Target: MaoC family dehydratase from Sphingomonas, possibly one domain of the full protein. Residues in both chains are numbered sequentially along the sequence shown, not by an antibody scheme.

Target sequence: MAGRFYDQWKVGDRLVHDIRRTVTETDNLLFSTMTHNPQPLHLDAEAARASEFGQILVNGTFTFALMVGLSVGDTTLGTLVANLGYDKLIHPQPVFLGDTLRAETEVVELRDSRSRPDAGIVTFRHQLFNQRDAVVCDCLRAALLRRTGS

Starting binder, a nanobody: QVQLVESGGGLAQAGGSLRLSCAASGRTDGIFEMAWFRQPPGKEREFVAAGLWGSGSTYYADSVKGRFTISRDNAKNTVYLQMNSLKPEDTAVYYCAAEVIAPSEDLEFDMYWGQGTQVTVSS

Predicted structure:
Amino acid sequence: MAGRFYDQWKVGDRLVHDIRRTVTETDNLLFSTMTHNPQPLHLDAEAARASEFGQILVNGTFTFALMVGLSVGDTTLGTLVANLGYDKLIHPQPVFLGDTLRAETEVVELRDSRSRPDAGIVTFRHQLFNQRDAVVCDCLRAALLRRTGS
Amino acid sequence: QVQLVESGGGLAQAGGSLRLSCAASGRTDGIFEMAWFRQPPGKEREFVAAGLWGSGSTYYADSVKGRFTISRDNAKNTVYLQMNSLKPEDTAVYYCAAEVIAPSEDLEFDMYWGQGTQVTVSS
């Protein structure tokens, strides 16, 4: 178990997650088709070459899912009761095939659960960076986490 | 806004059973957890049971574990507390509570309470 319990977090805590992921054609193709996103920008190299991007644009919902997933192992693994919501999801810069992505997470707010004594709500800020340290995805996420001893 | 209305309280004999209901109405789409609390005569309000709205995750106070069960009927927006093997020390006003995440630009969390229903357990 690598996650932290609610009472082990402090506002301002920041984690640099160890795992990086290079985005492959298979990642983008599978995610886009599995989720029924038919955008030629993601799936048609000729259309993408003609676009403002000049190449296949990685599906932004994939990069969002990856960002959260890269954070799980050392934040909420084994301590999560539920994800409560996401807010302010933005894609400041595009992601292309071959980009190598890493995530960082900051605790921006802590709030005791008023409905159950064994948990609290952590508001995380998740950020995803490419190999040039540009932010490519950013969101807030509220998670209900267990306390120690629960 | 969320309104909670408890029902099903009353008199029971020790060893008996009661089933409390809590009907939720209003803006219920943000509820993530429902809970039961109780206030015994002359004592502070204390936690009894909680259930995560979208899943089967539940949590119980030690004093009621194995005797009380929280459950839900999604079609009716109703949460239940099945109270079995009742004891005189279970005598209290029972309150339903809901914790809610508001659908807004900022993540906000609110707590709503019902009016309470009396449970009296005689020996």

Nothing here was measured: the structures are modelled, and the effect of each mutation was judged by comparing the interface scores that a structure prediction model gives.

### Mutant 1: Y59→N

Q: Y59 sits in the binder's CDR2, where its ring lies against the target's P117 and D118. The mutation swaps it for a smaller, polar side chain. Would one anticipate the Y59→N mutant to bind the target less well than the starting design?

A: Yes, the mutant is predicted to bind less well, so the starting design remains the running best. The model can't place N59 with confidence, so its new contacts can't be read. A likely reason is the loss of the aromatic surface that Y59 lays on P117.

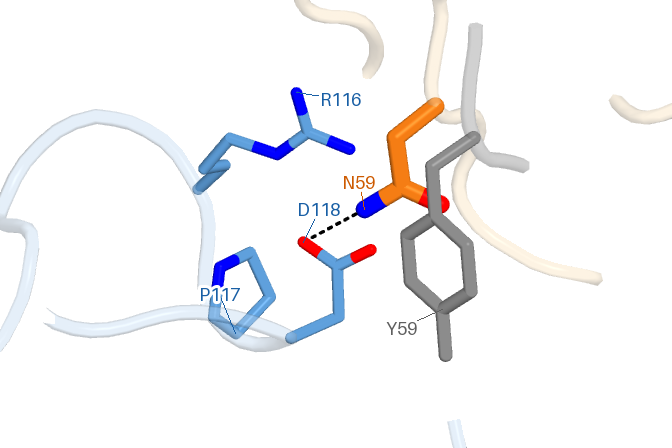
Y59→N, with the old side chain in gray, the new one in orange and the target's R116, P117 and D118 in blue. These views use one predicted model apiece and draw its polar contacts as dashes; the text follows the consensus of the predictions, so the two can differ.

### Mutant 2: D106→G

Q: D106, in the binder's CDR3, has a salt bridge with the target's K88 and a hydrogen bond from its own backbone to D87. It also holds its negative charge close to that of D87. Should I expect D106→G to boost binding?

A: Yes, a boost is likely, and this mutant becomes the running best. G106 makes only light contact with D87, and the salt bridge to K88 is gone. Since the predicted binding improves anyway, relief from the repulsion between two negative charges probably outweighs what was given up.

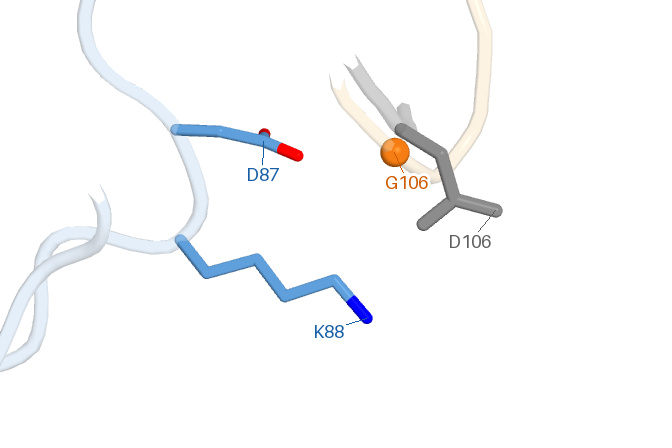
D106→G beside the target's D87 and K88.

### Mutant 3: P103→I + E105→G + L107→F

Q: All three positions are in CDR3. P103 and E105 have no steady contact with the target, while L107 packs against G85, Y86, D87, R141 and A142. Does P103→I + E105→G + L107→F weaken or strengthen binding to the target?

A: It strengthens it, by prediction, and all three mutations are carried forward. F107 keeps every contact of L107 and adds T123 and L140. I103 now packs against D87, and G105 lightly touches D87 and K88. Elsewhere, the binder's F109 loses its contact with L84. The larger aromatic side chain at 107 probably helps by covering more of the target, but the three mutations came together and the credit can't be divided.

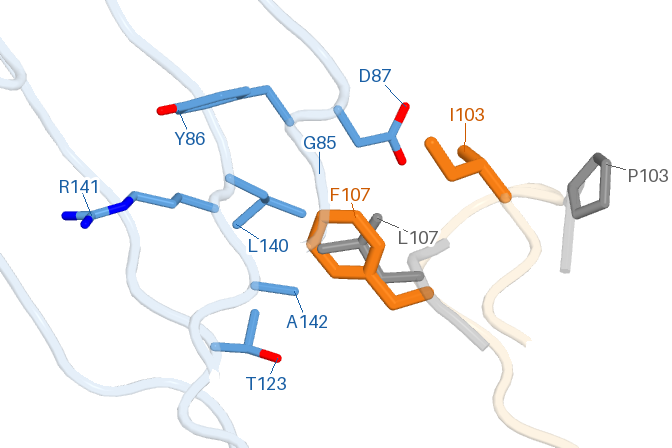
L107→F and P103→I, with the target's G85, Y86, D87, T123, L140, R141 and A142.

### Mutant 4: E33→D + L52→R + G106→Q

Q: In CDR1, E33 forms a salt bridge with the target's R116, a hydrogen bond to S115, and packs against both. In CDR2, L52 rests on V81. In CDR3, G106 only grazes D87 and K88. True or false: E33→D + L52→R + G106→Q would cost the binder some of its binding to the target.

A: True, and the predicted loss is large. The running best stays as it was. None of the three new side chains is placed confidently, so no contact can be blamed. R52 may be part of the trouble, as it brings a charge to a spot where leucine met a nonpolar valine, but the trio can't be untangled.

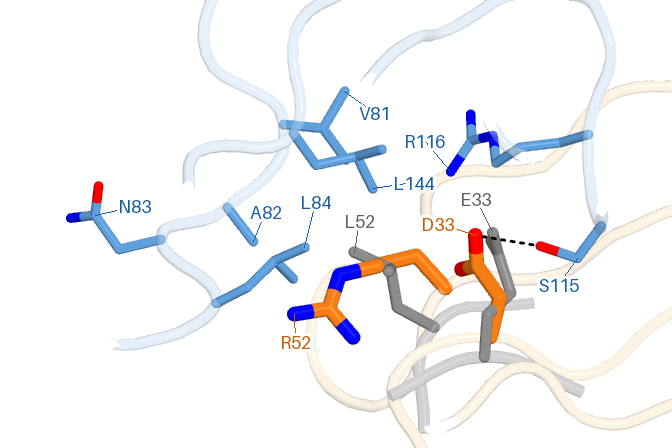
E33→D and L52→R, near the target's V81, A82, N83, L84, S115, R116 and L144.

### Mutant 5: I101→Y

Q: I101, in CDR3, packs against the target's L84. Tyrosine is larger, and adds a ring and a hydroxyl group. Could I101→Y give the binder a tighter hold on the target?

A: No, a looser hold is predicted, and I101 is kept. The contacts don't explain this: Y101 still packs against L84, and its side chain even gains a hydrogen bond to that residue's backbone. Perhaps the extra bulk fits less well here, though that is only a guess.

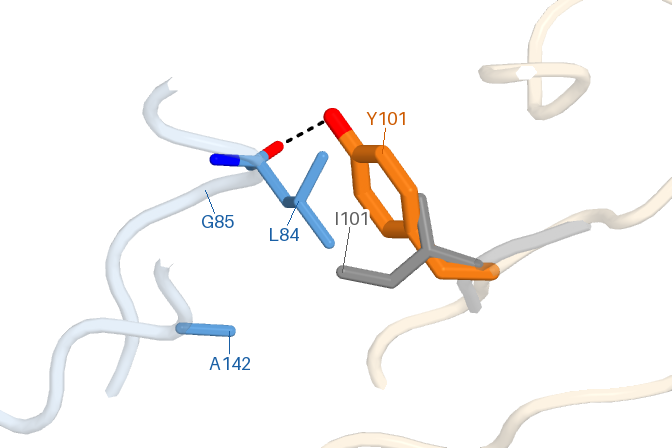
I101→Y, with the target's L84, G85 and A142.

### Mutant 6: A50→G + G106→H + F109→W

Q: A50, in CDR2, lightly touches the target's S115 and R116. In CDR3, G106 grazes D87 and K88, and F109 packs against R111 and I121. Would one anticipate the A50→G + G106→H + F109→W mutant to bind the target less well than the running best?

A: Yes, the mutant is predicted to bind much less well, and none of the three mutations is carried forward. The model has no firm placement for any of the new side chains. Histidine and tryptophan are both bulkier than what they replace, so crowding is a plausible cause, but the trial can't say which mutation does the harm.

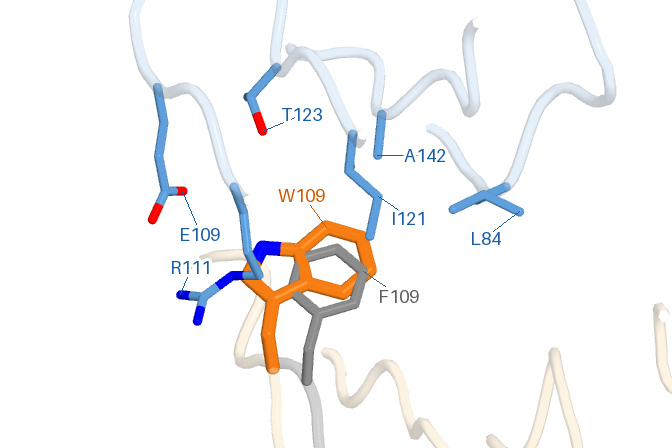
F109→W in the binder, with the target's L84, E109, R111, I121, T123 and A142.

### Mutant 7: S57→M + Y59→S

Q: Both positions are in CDR2. S57 lightly touches the target's V81 and R116, and Y59 packs against P117 and D118. Should I expect S57→M + Y59→S to boost binding?

A: No, expect no real change, so the running best stands. M57 makes a backbone hydrogen bond to R116, while S59 packs against R116 and hydrogen-bonds to D118. These new contacts may make up for the lost tyrosine ring. Because the two mutations came as a pair, this doesn't show that serine alone would do at 59.

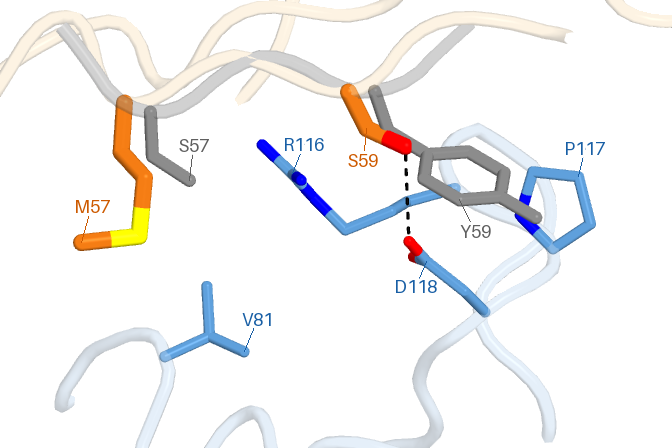
Y59→S and S57→M, around the target's V81, R116, P117 and D118.

### Mutant 8: Y59→D + F107→E

Q: Y59 again starts from its place against the target's P117 and D118. F107, in CDR3, packs against G85, Y86, D87, T123, L140, R141 and A142. Both mutations bring in an acid. Does Y59→D + F107→E weaken or strengthen binding to the target?

A: It weakens it, with a large predicted loss, and neither mutation is kept. Neither acid gets a trustworthy position. The likely problem is charge: the old side chains touched D118 and D87, both negative like the newcomers. How much each mutation contributes is unknown.

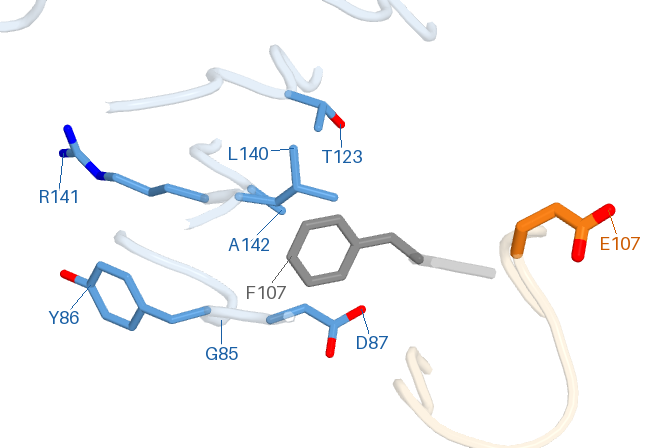
F107→E, laid onto the earlier design's pose, with the target's G85, Y86, D87, T123, L140, R141 and A142.

### Mutant 9: G106→A + F107→I

Q: These neighbours are in CDR3. G106 makes light contact with the target's D87 and K88, and F107 has its broad set of contacts from G85 to A142. True or false: G106→A + F107→I would cost the binder some of its binding to the target.

A: True, binding is predicted to be lost, and the running best doesn't change. I107 packs only against D87 and A142, and A106 still just brushes D87. The binder's G105 gains a backbone hydrogen bond to K88. Isoleucine is smaller than phenylalanine and has no ring, so the lost coverage is a reasonable suspect, although G106→A may share the blame.

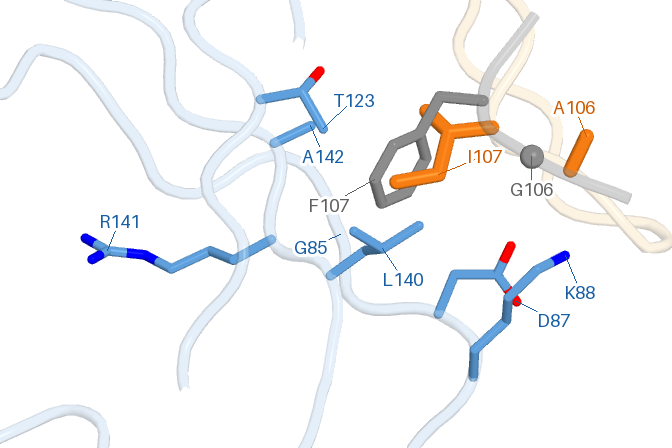
F107→I and G106→A, with the target's G85, D87, K88, T123, L140, R141 and A142.

### Mutant 10: S57→D + F109→Y

Q: S57, in CDR2, lightly touches the target's V81 and R116. F109, in CDR3, packs against R111 and I121. Could S57→D + F109→Y give the binder a tighter hold on the target?

A: Yes, a tighter hold is predicted, and the pair joins the running best. D57 forms salt bridges with R116 and R146, and Y109 keeps the contacts of F109. Elsewhere, the binder's E99 gains a salt bridge with R111, while E33 loses its hydrogen bond to S115. A negative charge facing two arginines is the likeliest help, but the trial doesn't separate it from F109→Y.

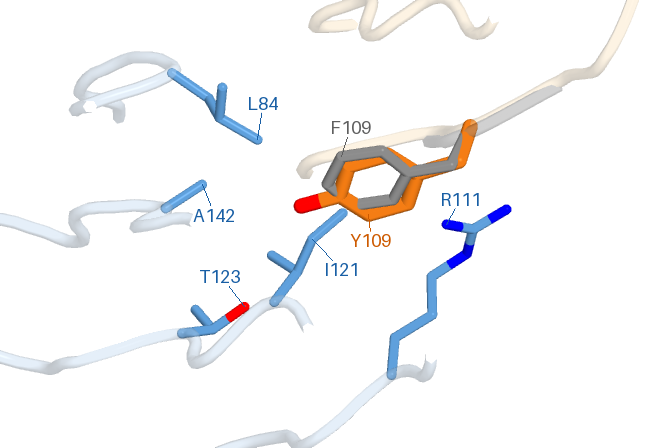
F109→Y, with the target's L84, R111, I121, T123 and A142.

### Mutant 11: L52→W + Y59→L + I101→K

Q: In CDR2, L52 packs against the target's V81 and A82, and Y59 against P117 and D118. In CDR3, I101 packs against L84. Would one anticipate the L52→W + Y59→L + I101→K mutant to bind the target less well than the running best?

A: Yes, the mutant is predicted to bind far less well, and all three original residues stay. No new side chain is positioned reliably. K101 would set a positive charge against nonpolar L84, which may hurt, but the three effects can't be told apart.

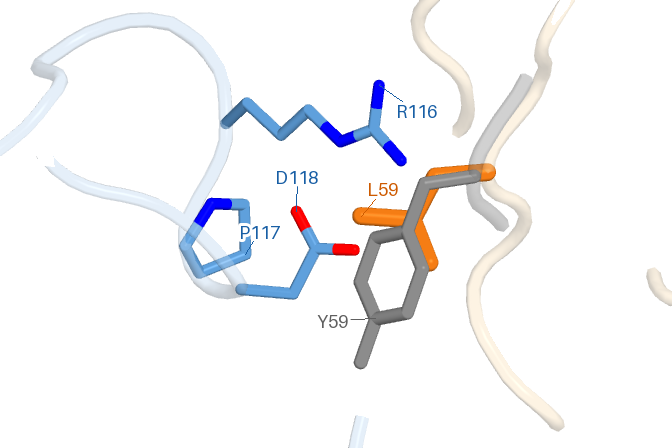
Y59→L, with the target's R116, P117 and D118.

### Mutant 12: E33→N

Q: E33, in CDR1, now packs against the target's S115 and R116 and has a salt bridge with R116. Asparagine is similar in size but uncharged. Should I expect E33→N to boost binding?

A: Yes, a boost is likely, and N33 enters the running best. It hydrogen-bonds to S115 and R116 and packs against R116. Elsewhere, E99 adds contact with S113 but loses its salt bridge with R111, and D57 now lies near the like charge of D118. R116 still has D57 as a charged partner, which may be why a neutral, polar side chain serves well at 33.

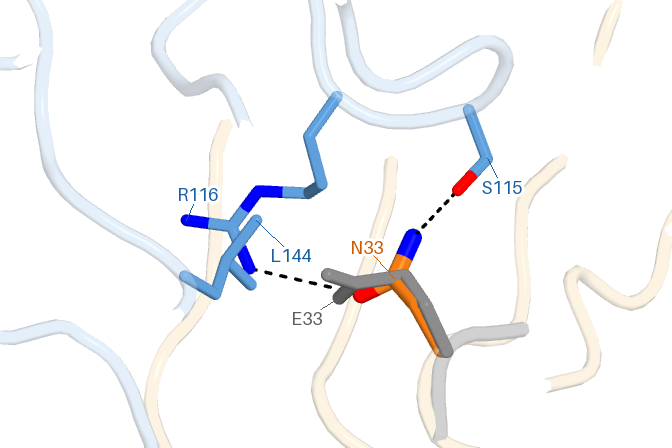
E33→N, near the target's S115, R116 and L144.

### Mutant 13: M111→L

Q: M111, in CDR3, packs against the target's R114 and S115. Leucine is also nonpolar and of similar size. Does M111→L weaken or strengthen binding to the target?

A: Neither; it's predicted to hold steady, and M111 remains in the running best. L111 keeps R114 but not S115. Elsewhere, A50 packs against R116 while N33 loses its hydrogen bond to that residue. The similar character of the two side chains probably explains the small effect.

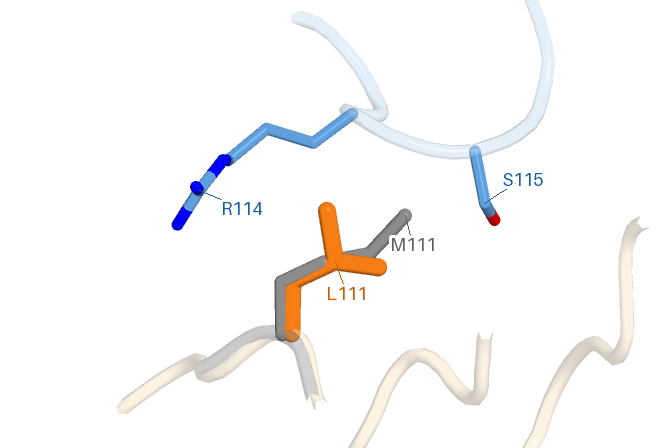
M111→L, beside the target's R114 and S115.

### Mutant 14: G106→P

Q: In the running best, G106 in CDR3 makes a backbone hydrogen bond to the target's D87. True or false: G106→P would cost the binder some of its binding to the target.

A: True, a loss is predicted, and G106 stays. P106 barely meets D87 and no longer has the hydrogen bond. E99 regains a salt bridge with R111, but that doesn't rescue the mutant. Proline's rigid backbone is a likely cause.

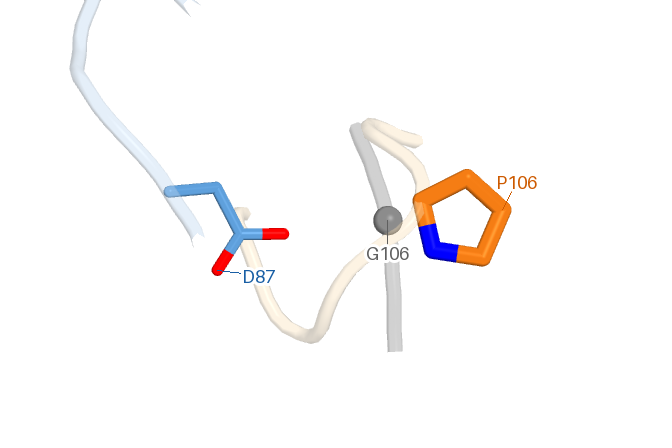
G106→P, with the target's D87.

### Mutant 15: G56→P + E108→K

Q: G56, in CDR2, and E108, in CDR3, have no steady contact with the target. Could G56→P + E108→K give the binder a tighter hold on the target?

A: No, a much looser hold is predicted, and the running best is unchanged. Neither new residue reaches the target. Elsewhere, A50 packs against R116, N33 loses its hydrogen bond to R116, and L52 loses A82. These shifts look too small to explain the result. Proline might stiffen its loop unfavorably, but the pair leaves that open.

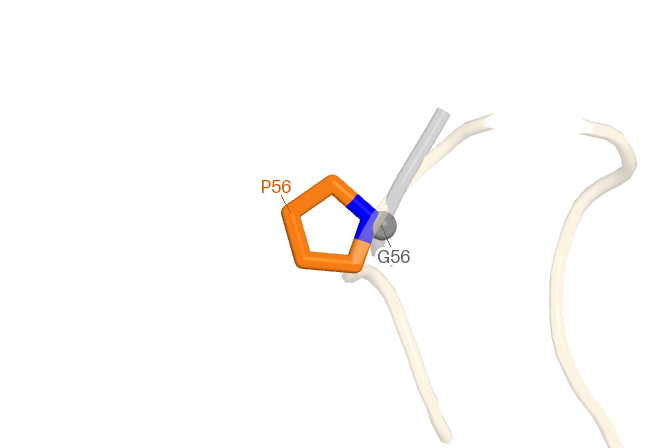
G56→P, with no target residue close enough to be drawn.

### Mutant 16: E99→V

Q: E99, in CDR3, hydrogen-bonds to the target's S113 and S115 and to the backbone of R114 and S115, and packs against all three. Would one anticipate the E99→V mutant to bind the target less well than the running best?

A: Yes, the mutant is predicted to bind far less well, and E99 is retained. V99 has no dependable placement in the model. Valine's side chain can't form hydrogen bonds, so losing that network is the probable reason, and here a single mutation accounts for the whole predicted drop.

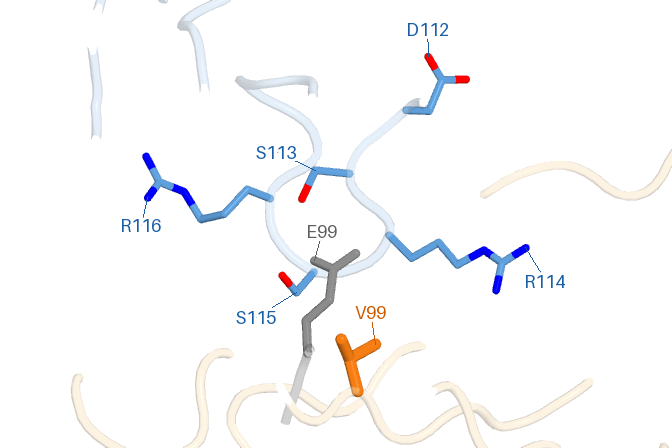
E99→V, with the target's D112, S113, R114, S115 and R116.

### The overall best

The best design overall is the E33→N mutant, which also carries D106→G, P103→I, E105→G, L107→F, S57→D and F109→Y. It is predicted to bind far better than the starting design.

Final binder sequence: QVQLVESGGGLAQAGGSLRLSCAASGRTDGIFNMAWFRQPPGKEREFVAAGLWGSGDTYYADSVKGRFTISRDNAKNTVYLQMNSLKPEDTAVYYCAAEVIAISGGFEYDMYWGQGTQVTVSS

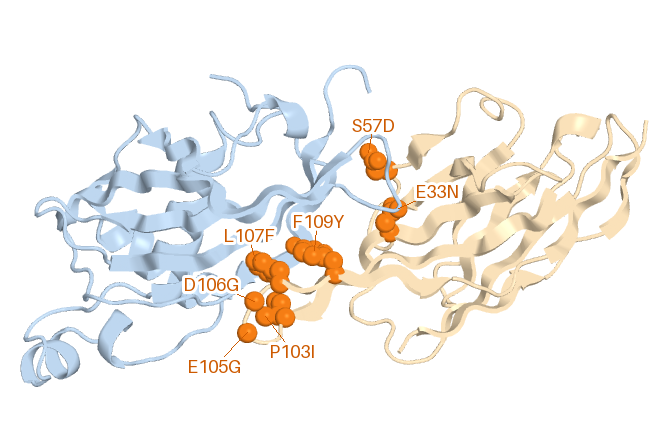
The whole final complex, with the target in pale blue, the binder in pale orange, and the side chains that differ from the start as orange spheres.

### What this target wants from a binder

The predictions favor a CDR3 that pairs one well-connected acid with a nonpolar, aromatic patch. E99 is the clearest anchor: it suits the polar stretch from S113 to S115, and replacing it alone with valine is predicted to be very costly. Position 107 favors a large aromatic side chain across G85 to A142; isoleucine and glutamate did worse there, though always with a partner mutation. Position 109 accepts F or Y, while W appeared only in a failing trio.

Position 106 favors glycine. Aspartate and proline each fare worse in direct comparison, and Q, H and A did so in company. Position 101 favors isoleucine against L84, and 111 is predicted to take M or L about equally well.

In CDR1 and CDR2, N33 offers hydrogen bonds to S115 and R116, and D57 probably helps by facing R116 and R146. Keep Y59 over asparagine; serine held steady only alongside S57→M. L52 suits nonpolar V81 and A82, although its replacements were never tested alone.

Avoid adding acids beside D87 or D118 without an arginine to pair with, and avoid charge against the nonpolar patch. Treat G56 and E108 with care too: changing them together was costly by prediction, for reasons the contacts don't reveal.